The target was an Hpt domain-containing protein from Rhodobacterales.

Target sequence: MMNEQMIPGIGRIRARFLEMLPDRLNELEDFFAEMQEDSLDMEALDQSQGILHKIAGTAGTLGLQELGDMARTCENNIVGLMKNGTPDLEQVFIDLGRFFAIAEEALEDWPVAQAKYA

Starting nanobody, numbered sequentially along the chain: EVQLVESGGGLVQAGGSLRLSCAASGRDFRRYGMGWFRQAPGKERTFVARIDSIVDITYYADSVKGRFTISRDNAKNTVYLQMNSLKPEDTAIYYCAALRRSRGLYEPEYWGQGTQVTVSS

Here is the predicted structure of the unmutated complex.
């Protein structure tokens, strides 16, 4: 229930966050599109964890707790991959997929026409 | 720029199966989600199935869930639609599309020319 007893102005901040979220998802997809376990792009990983860090720090206060929690998981996985090589890239992809699914659910509540194809 | 060519359409009896293929050429195939859409005579083009760009997440229209399976092979730049338990109402031109997120959701950016699927009683 997004509108229940929230901080004043929170609805506007949530709306702006959701408006920008698709661009963040596209950036994440672009960073990982060509990445392979034997040729990790450390700059792309670093930028990706930065995007996820901001989402994780913000989403919960906007009533998007599940999105924020999953962003944190993905951020931690990427940091671990960069520092220790674990979890591996396959696990990073699996959790990113879960994050994208949660993000799409949040966007489907957004009042933009979303199923009109043609 | 992405170019898409569908194949595998044809005539099949109700209850039968077909596998559609969509070969992509051009740069950056892996950055696109891929989708199948269909258009019956006199109707609008409608969503059938989608597969995300870097993960194995799939989505299906209710009318095909459990019967159709979308998959992709990034090494071959190809996306597939396995269609089982076909019904006459599945008759349509099937279009492959390359998808990018815009204004919240995946939207078609590039289209193939389509392949006809006809399901007879």
């Amino acid at each position: 229930m997004m509108n229940e007893q929230m901080i004043p102005g929170i609805g506007r901040i949530r709306a702006r966050f959701l408006e920008m979220l698709p661009d963040r998802l596209n950036e994440l997809e672009d960073f990982f599109a060509e990445m392979q376990e034997d040729s990790l792009d450390m700059e792309a990983l670093d930028q990706s964890q930065g995007i996820l860090h901001k989402i994780a720090g913000t989403a919960g206060t906007l009533g998007l707790q599940e999105l924020g929690d999953m962003a944190r998981t993905c951020e931690n996985n990427i940091v671990g991959l960069m520092k220790n090589g674990t979890p591996d890239l396959e696990q990073v992809f699996i959790d990113l997929g879960r994050f994208f699914a949660i993000a799409e659910e949040a966007l489907e509540d957004w009042p933009v026409a979303q199923a009109k194809y043609a | 720029e992405v170019q898409l060519v569908e194949s595998g359409g044809g005539l099949v009896q109700a209850g039968g199966s077909l596998r559609l293929s969509c070969a992509a050429s051009g740069r950056d195939f892996r950055r696109y989600g891929m989708g199948w859409f269909r258009q019956a005579p006199g109707k609008e083009r409608t969503f059938v199935a989608r597969i995300d760009s870097i993960v194995d997440i799939t989505y299906y229209a209710d009318s095909v869930k459990g019967r159709f399976t979308i998959s992709r092979d990034n090494a071959k730049n190809t996306v597939y639609l396995q269609m089982n338990s076909l019904k006459p109402e599945d008759t349509a031109i099937y279009y492959c599309a390359a998808l990018r997120r815009s204004r919240g959701l995946y939207e078609p950016e590039y289209w193939g020319q389509g392949t006809q699927v006809t399901v007879s009683s």

All structures and binding outcomes here came from computer predictions, not from measurements.

## Variant 1: D56G and R101K

The binder's D56, in CDR2, had no steady target contact. Its R101, in CDR3, lay against target L25, made a backbone hydrogen bond to N26 and formed salt bridges with E29 and E104. Following these substitutions, the target was predicted to be bound far more weakly than by the starting design, which remained the baseline.

No reliable pose emerged. Lysine keeps the charge but may span two carboxylates less well than arginine, although the glycine could also have loosened CDR2.

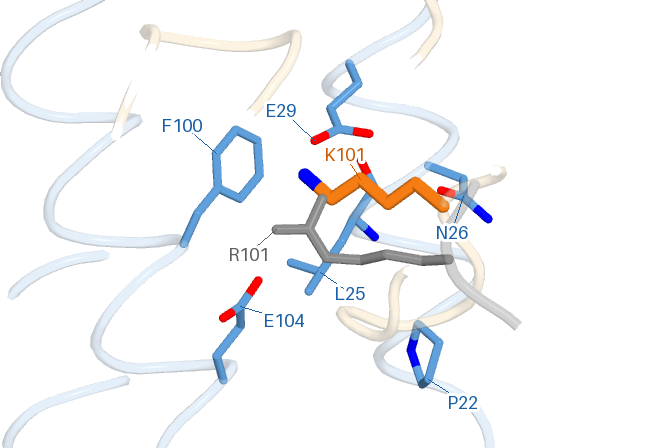
R101K laid onto the baseline pose near target L25, N26, E29 and E104, with the old side chain gray, the new one orange and target residues blue. In every panel, a dashed line is a polar contact in that particular model; the text counts only contacts that most of the models share.

## Variant 2: R50S and I57S

In the binder's CDR2, R50 formed a salt bridge with target E104, and I57 rested on target G97. Versus the baseline, the double-serine variant was predicted to be a much weaker binder.

Its placement was uncertain. Serine is probably too short either to reach E104 or to cover the flat patch that a glycine leaves on a helix, but the two effects could not be separated.

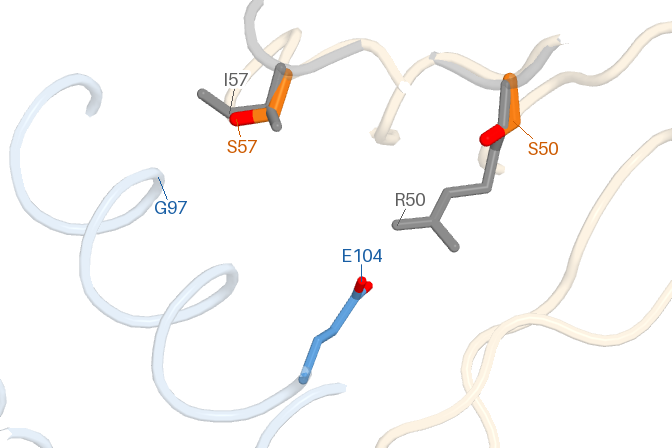
R50S and I57S laid onto the baseline pose, with target G97 and E104.

## Variant 3: R50Y and Y106H

This pair replaced the binder's R50, the partner of target E104, and its CDR3 residue Y106, which hydrogen-bonded to target E29. The substitutions rendered the binder less potent in the prediction, and neither was kept.

The model settled on no dependable pose. Tyrosine cannot form a salt bridge and histidine has a shorter reach than tyrosine, so either glutamate may have lost its partner.

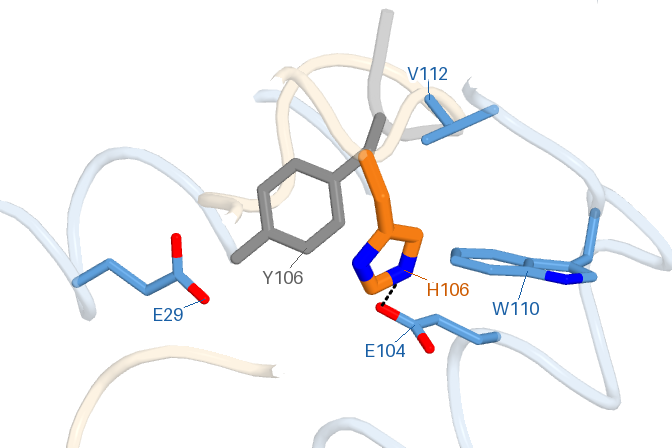
Y106H with target E29, E104, W110 and V112.

## Variant 4: R50D and Y59F

Both original CDR2 residues engaged target E104, R50 through its charge and Y59 through a hydrogen bond. With R50D and Y59F in place, computed binding was far weaker than for the baseline.

The new contacts could not be read with confidence. Plausibly, E104 suffered twice, facing a like charge at binder position 50 and losing the hydroxyl at 59.

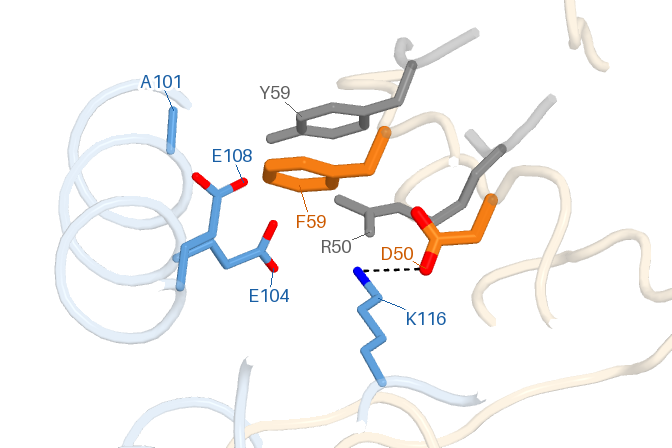
R50D and Y59F with target A101, E104, E108 and K116.

## Variant 5: R100Y

The binder's R100, in CDR3, lay against target N26 and made a salt bridge with D30. Of the baseline and the R100Y variant, the better predicted binder was the baseline, by a wide margin.

The variant had no trustworthy pose, but this single substitution tied the loss to one position. A neutral ring probably could not replace a flexible, positive side chain beside an acidic helix.

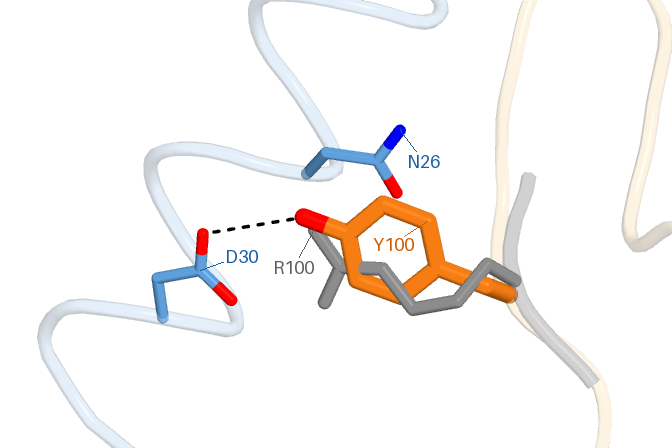
R100Y with target N26 and D30.

## Variant 6: S53E

The binder's S53, in CDR2, hydrogen-bonded to target E29. Following S53E, the target was expected to be bound much less well than by the baseline.

No clear binding mode was found. The likely trouble was that a small hydrogen-bond donor became a larger, negative group right beside another carboxylate.

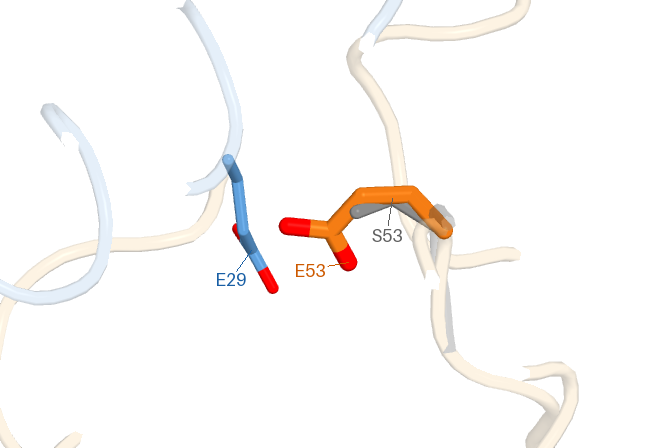
S53E laid onto the baseline pose, with target E29.

## Variant 7: I54V and R100N

The binder's I54, in CDR2, nestled against target E29, F32, A33 and F100, while its R100 contacted target N26 and D30. Versus the baseline, this variant was modelled as a far weaker binder.

The pose was unresolved. Losing the charge at 100 could account for that, in line with R100Y, so the cost of trimming isoleucine to valine remained unknown.

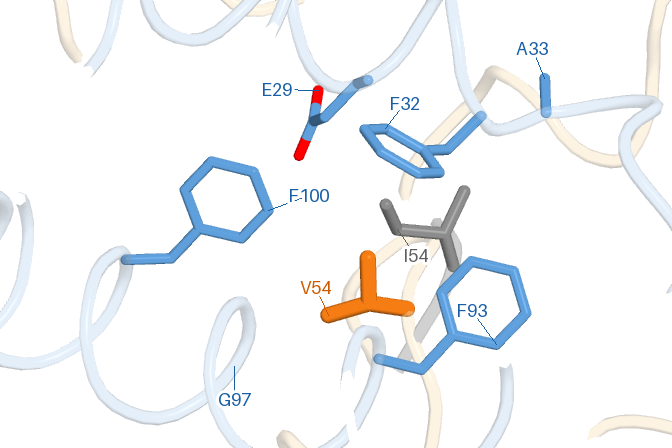
I54V laid onto the baseline pose, with target E29, F32, A33 and F100.

## Variant 8: R31P

The binder's R31, in CDR1, only grazed target D30 and A33. R31P rendered the binder much less potent, according to the prediction.

There was no reliable pose, and such light contacts hardly explained so large a drop. Proline may have distorted the loop, or the arginine's charge may have mattered near the acidic surface.

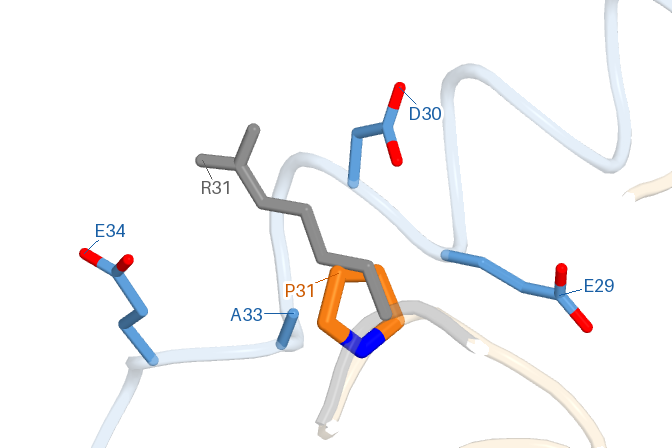
R31P laid onto the baseline pose, with target E29, D30, A33 and E34.

## Variant 9: S53G

This substitution removed the binder side chain that hydrogen-bonded to target E29. With S53G in place, predicted binding was weaker than for the baseline.

The pose was again uncertain, though the penalty was smaller than for S53E. That would fit glycine giving up the hydrogen bond without adding repulsion.

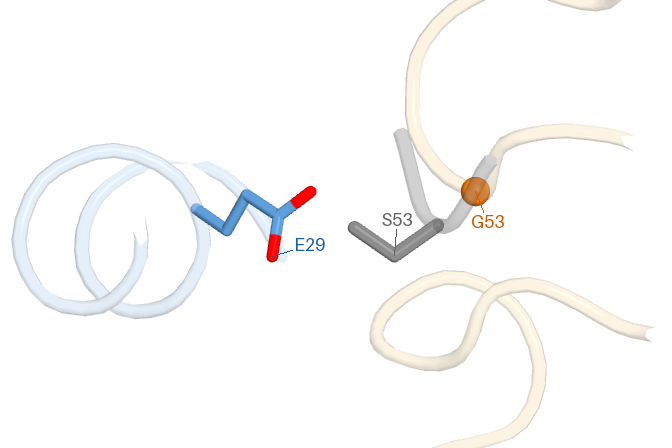
S53G with target E29.

## Variant 10: P108A

The binder's P108, in CDR3, leaned on Y117 near the target's C-terminus. Of the two designs, the better predicted binder was the P108A variant, which became the baseline.

A108 made no steady target contact, and the binder's framework residue R45 also lost its contact with target A118. The contacts did not explain the gain. Removing proline may have let CDR3 settle more comfortably.

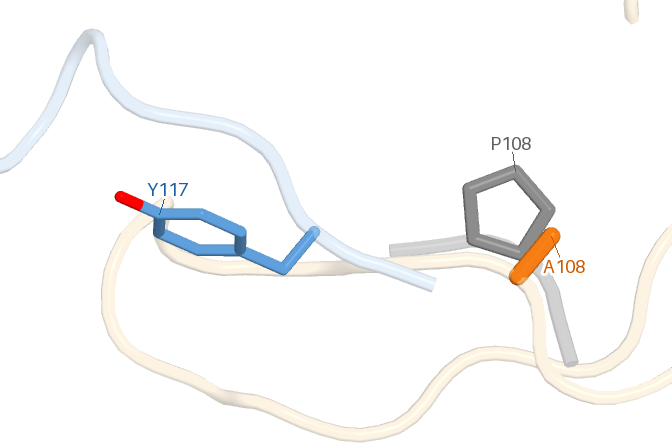
P108A with target Y117.

## Variant 11: R101Y and S102G

In this baseline, the binder's R101 lay on target P22 and L25, bonded to N26 through the backbone and paired with E29 and E104. Its neighbor S102 just brushed target P22. Following R101Y and S102G, the target was predicted to be bound better, and both were carried forward.

Y101 packed against target P22, L25, N26, E29 and E104, kept the backbone bond and hydrogen-bonded to E104. G102 still only brushed P22. Elsewhere, binder R30 gained a salt bridge with target E34, while binder R100 added one with target E29 and binder Y106 packed against that same glutamate.

Broad ring packing probably compensated for the lost charge, with R100 taking over at E29. The glycine may also have helped the loop fit.

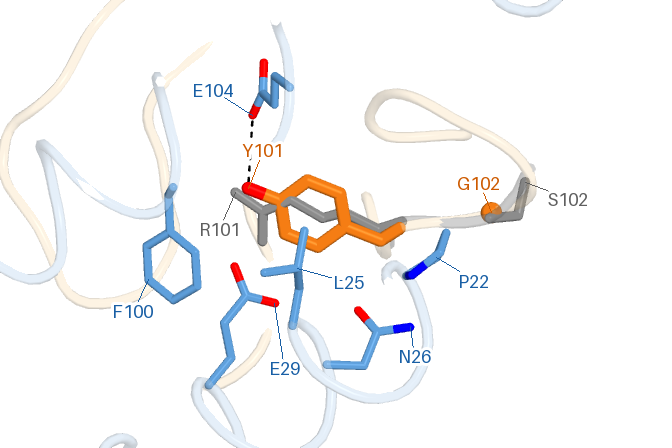
R101Y and S102G with target P22, L25, N26, E29, F100 and E104.

## Variant 12: R100Y

The binder's R100 now paired with both E29 and D30 on the target, besides touching N26. Versus the updated baseline, the R100Y variant was predicted to be by far the weaker binder, and it was dropped.

It had no dependable pose. The same result in two backgrounds suggested that, unlike position 101, this position needed its positive charge.

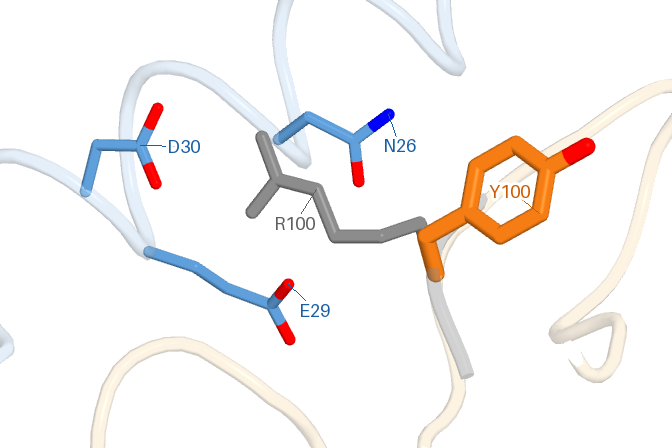
R100Y with target N26, E29 and D30.

## Variant 13: Y59K and Y101G

The binder's Y59 made only glancing contact with target A101 and E104 at this stage, whereas its Y101 touched target P22, L25, N26, E29 and E104. Together, the substitutions rendered the binder far less potent in the model.

No pose could be assigned with confidence. Stripping away the well-packed ring seemed the likelier cause, although the lysine was never tested alone.

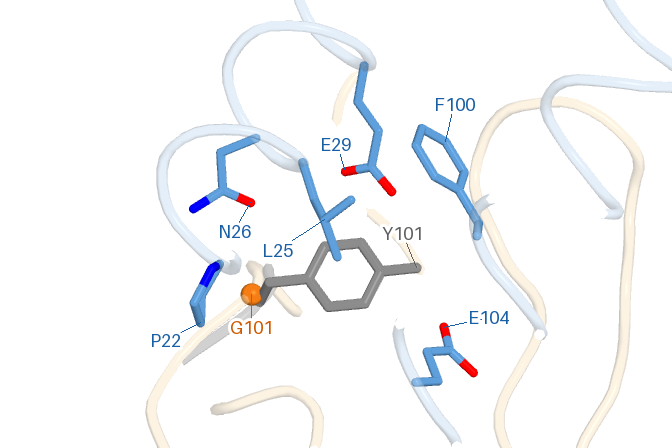
Y101G with target P22, L25, N26, E29, F100 and E104.

## Variant 14: R50Y and Y101W

The binder's R50 held its salt bridge to target E104 and a hydrogen bond to Y117, while its Y101 sat among target P22, L25, N26, E29 and E104. With R50Y and Y101W in place, computed binding was much weaker than for the baseline.

The geometry was uncertain. Tryptophan may have been too bulky, but every variant lacking R50 had scored poorly, so that loss alone could have been responsible.

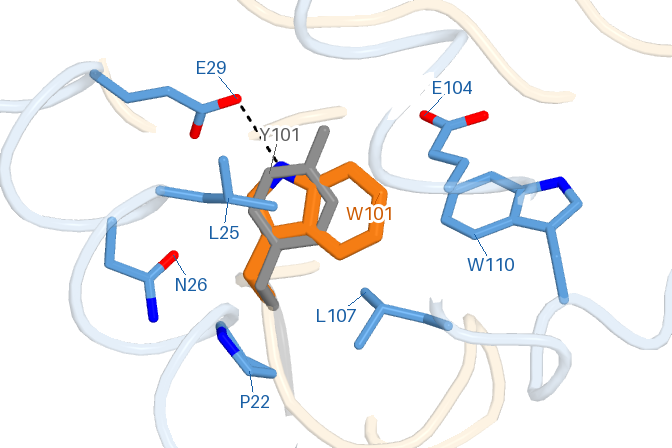
Y101W with target P22, L25, N26, E29, E104, L107 and W110.

## Variant 15: Y101F

This substitution removed only the hydroxyl from the binder's Y101, which hydrogen-bonded to target E104 and packed along P22, L25, N26 and E29. Of the two designs, the better predicted binder was the Y101F variant, and it became the baseline.

F101 kept the packing and the backbone bond to target N26, and also reached target F100. Binder Y59 regained its hydrogen bond to target E104. Binder S53 and I57 gained packing against target E29 and A101, respectively, while binder V55 lost touch with target F93. The site apparently suited a plain hydrophobic ring, with E104 served by other partners.

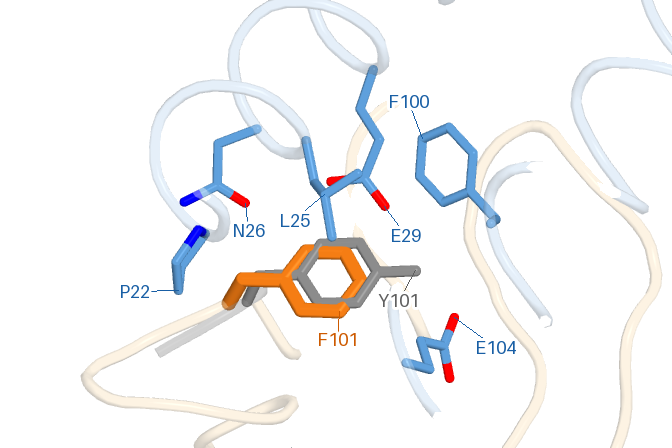
Y101F with target P22, L25, N26, E29, F100 and E104.

## Variant 16: I54Q and Y59F

The binder's I54 packed against target E29, F32 and F93, and its Y59 both lay against and hydrogen-bonded to target E104. Following these substitutions, the target was predicted to be bound far less well than by the baseline.

Q54 retained only target F93, and F59 scarcely met target A101 and E104. Three other contacts disappeared: binder R30 with target E34, binder S53's packing on target E29, and binder V55 with target L96. A polar amide probably suited the aromatic patch poorly, and phenylalanine could not donate a hydrogen bond, but neither change was isolated.

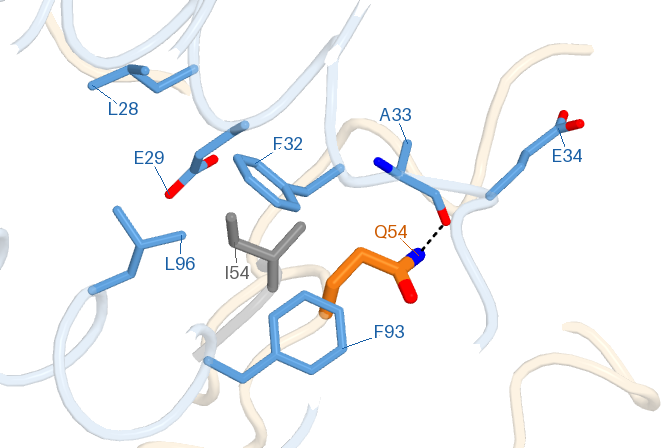
I54Q with target E29, F32, A33, F93 and L96.

## What the predictions favored

The best design was variant 15, carrying Y101F on top of the earlier changes, or R101F, S102G and P108A relative to the start. It was predicted to bind far better than the starting nanobody, with moderate confidence in its interface.

Final sequence: EVQLVESGGGLVQAGGSLRLSCAASGRDFRRYGMGWFRQAPGKERTFVARIDSIVDITYYADSVKGRFTISRDNAKNTVYLQMNSLKPEDTAIYYCAALRFGRGLYEAEYWGQGTQVTVSS

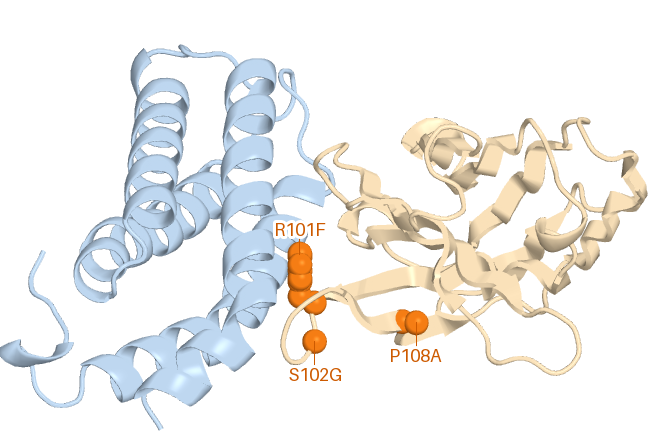
The final complex, with the target pale blue, the binder pale orange and side chains that differ from the start as orange spheres.

The predictions favored a binder that combined hydrophobic packing on two target helices with positive charges and hydrogen-bond donors for their acidic residues. At binder position 101, phenylalanine did best, covering target P22, L25 and F100. Binder I54, V55 and I57 supplied aliphatic packing across target F32, F93, L96, G97, F100 and A101.

Around that core, target E29 and D30 called for arginine at binder position 100, with the hydroxyls of binder S53 and Y106 also serving E29. Target E104 paired with binder R50 and Y59, and binder R30 and R31 met target E34 and D30. Support was firmest for positions 53, 100 and 101, where single substitutions isolated the effect.

The predictions argued against acidic side chains facing the target's glutamates, removing the charge at binder position 50 or 100, and proline at 31. They favored alanine over proline at 108, even at the cost of contacts with the target's tail.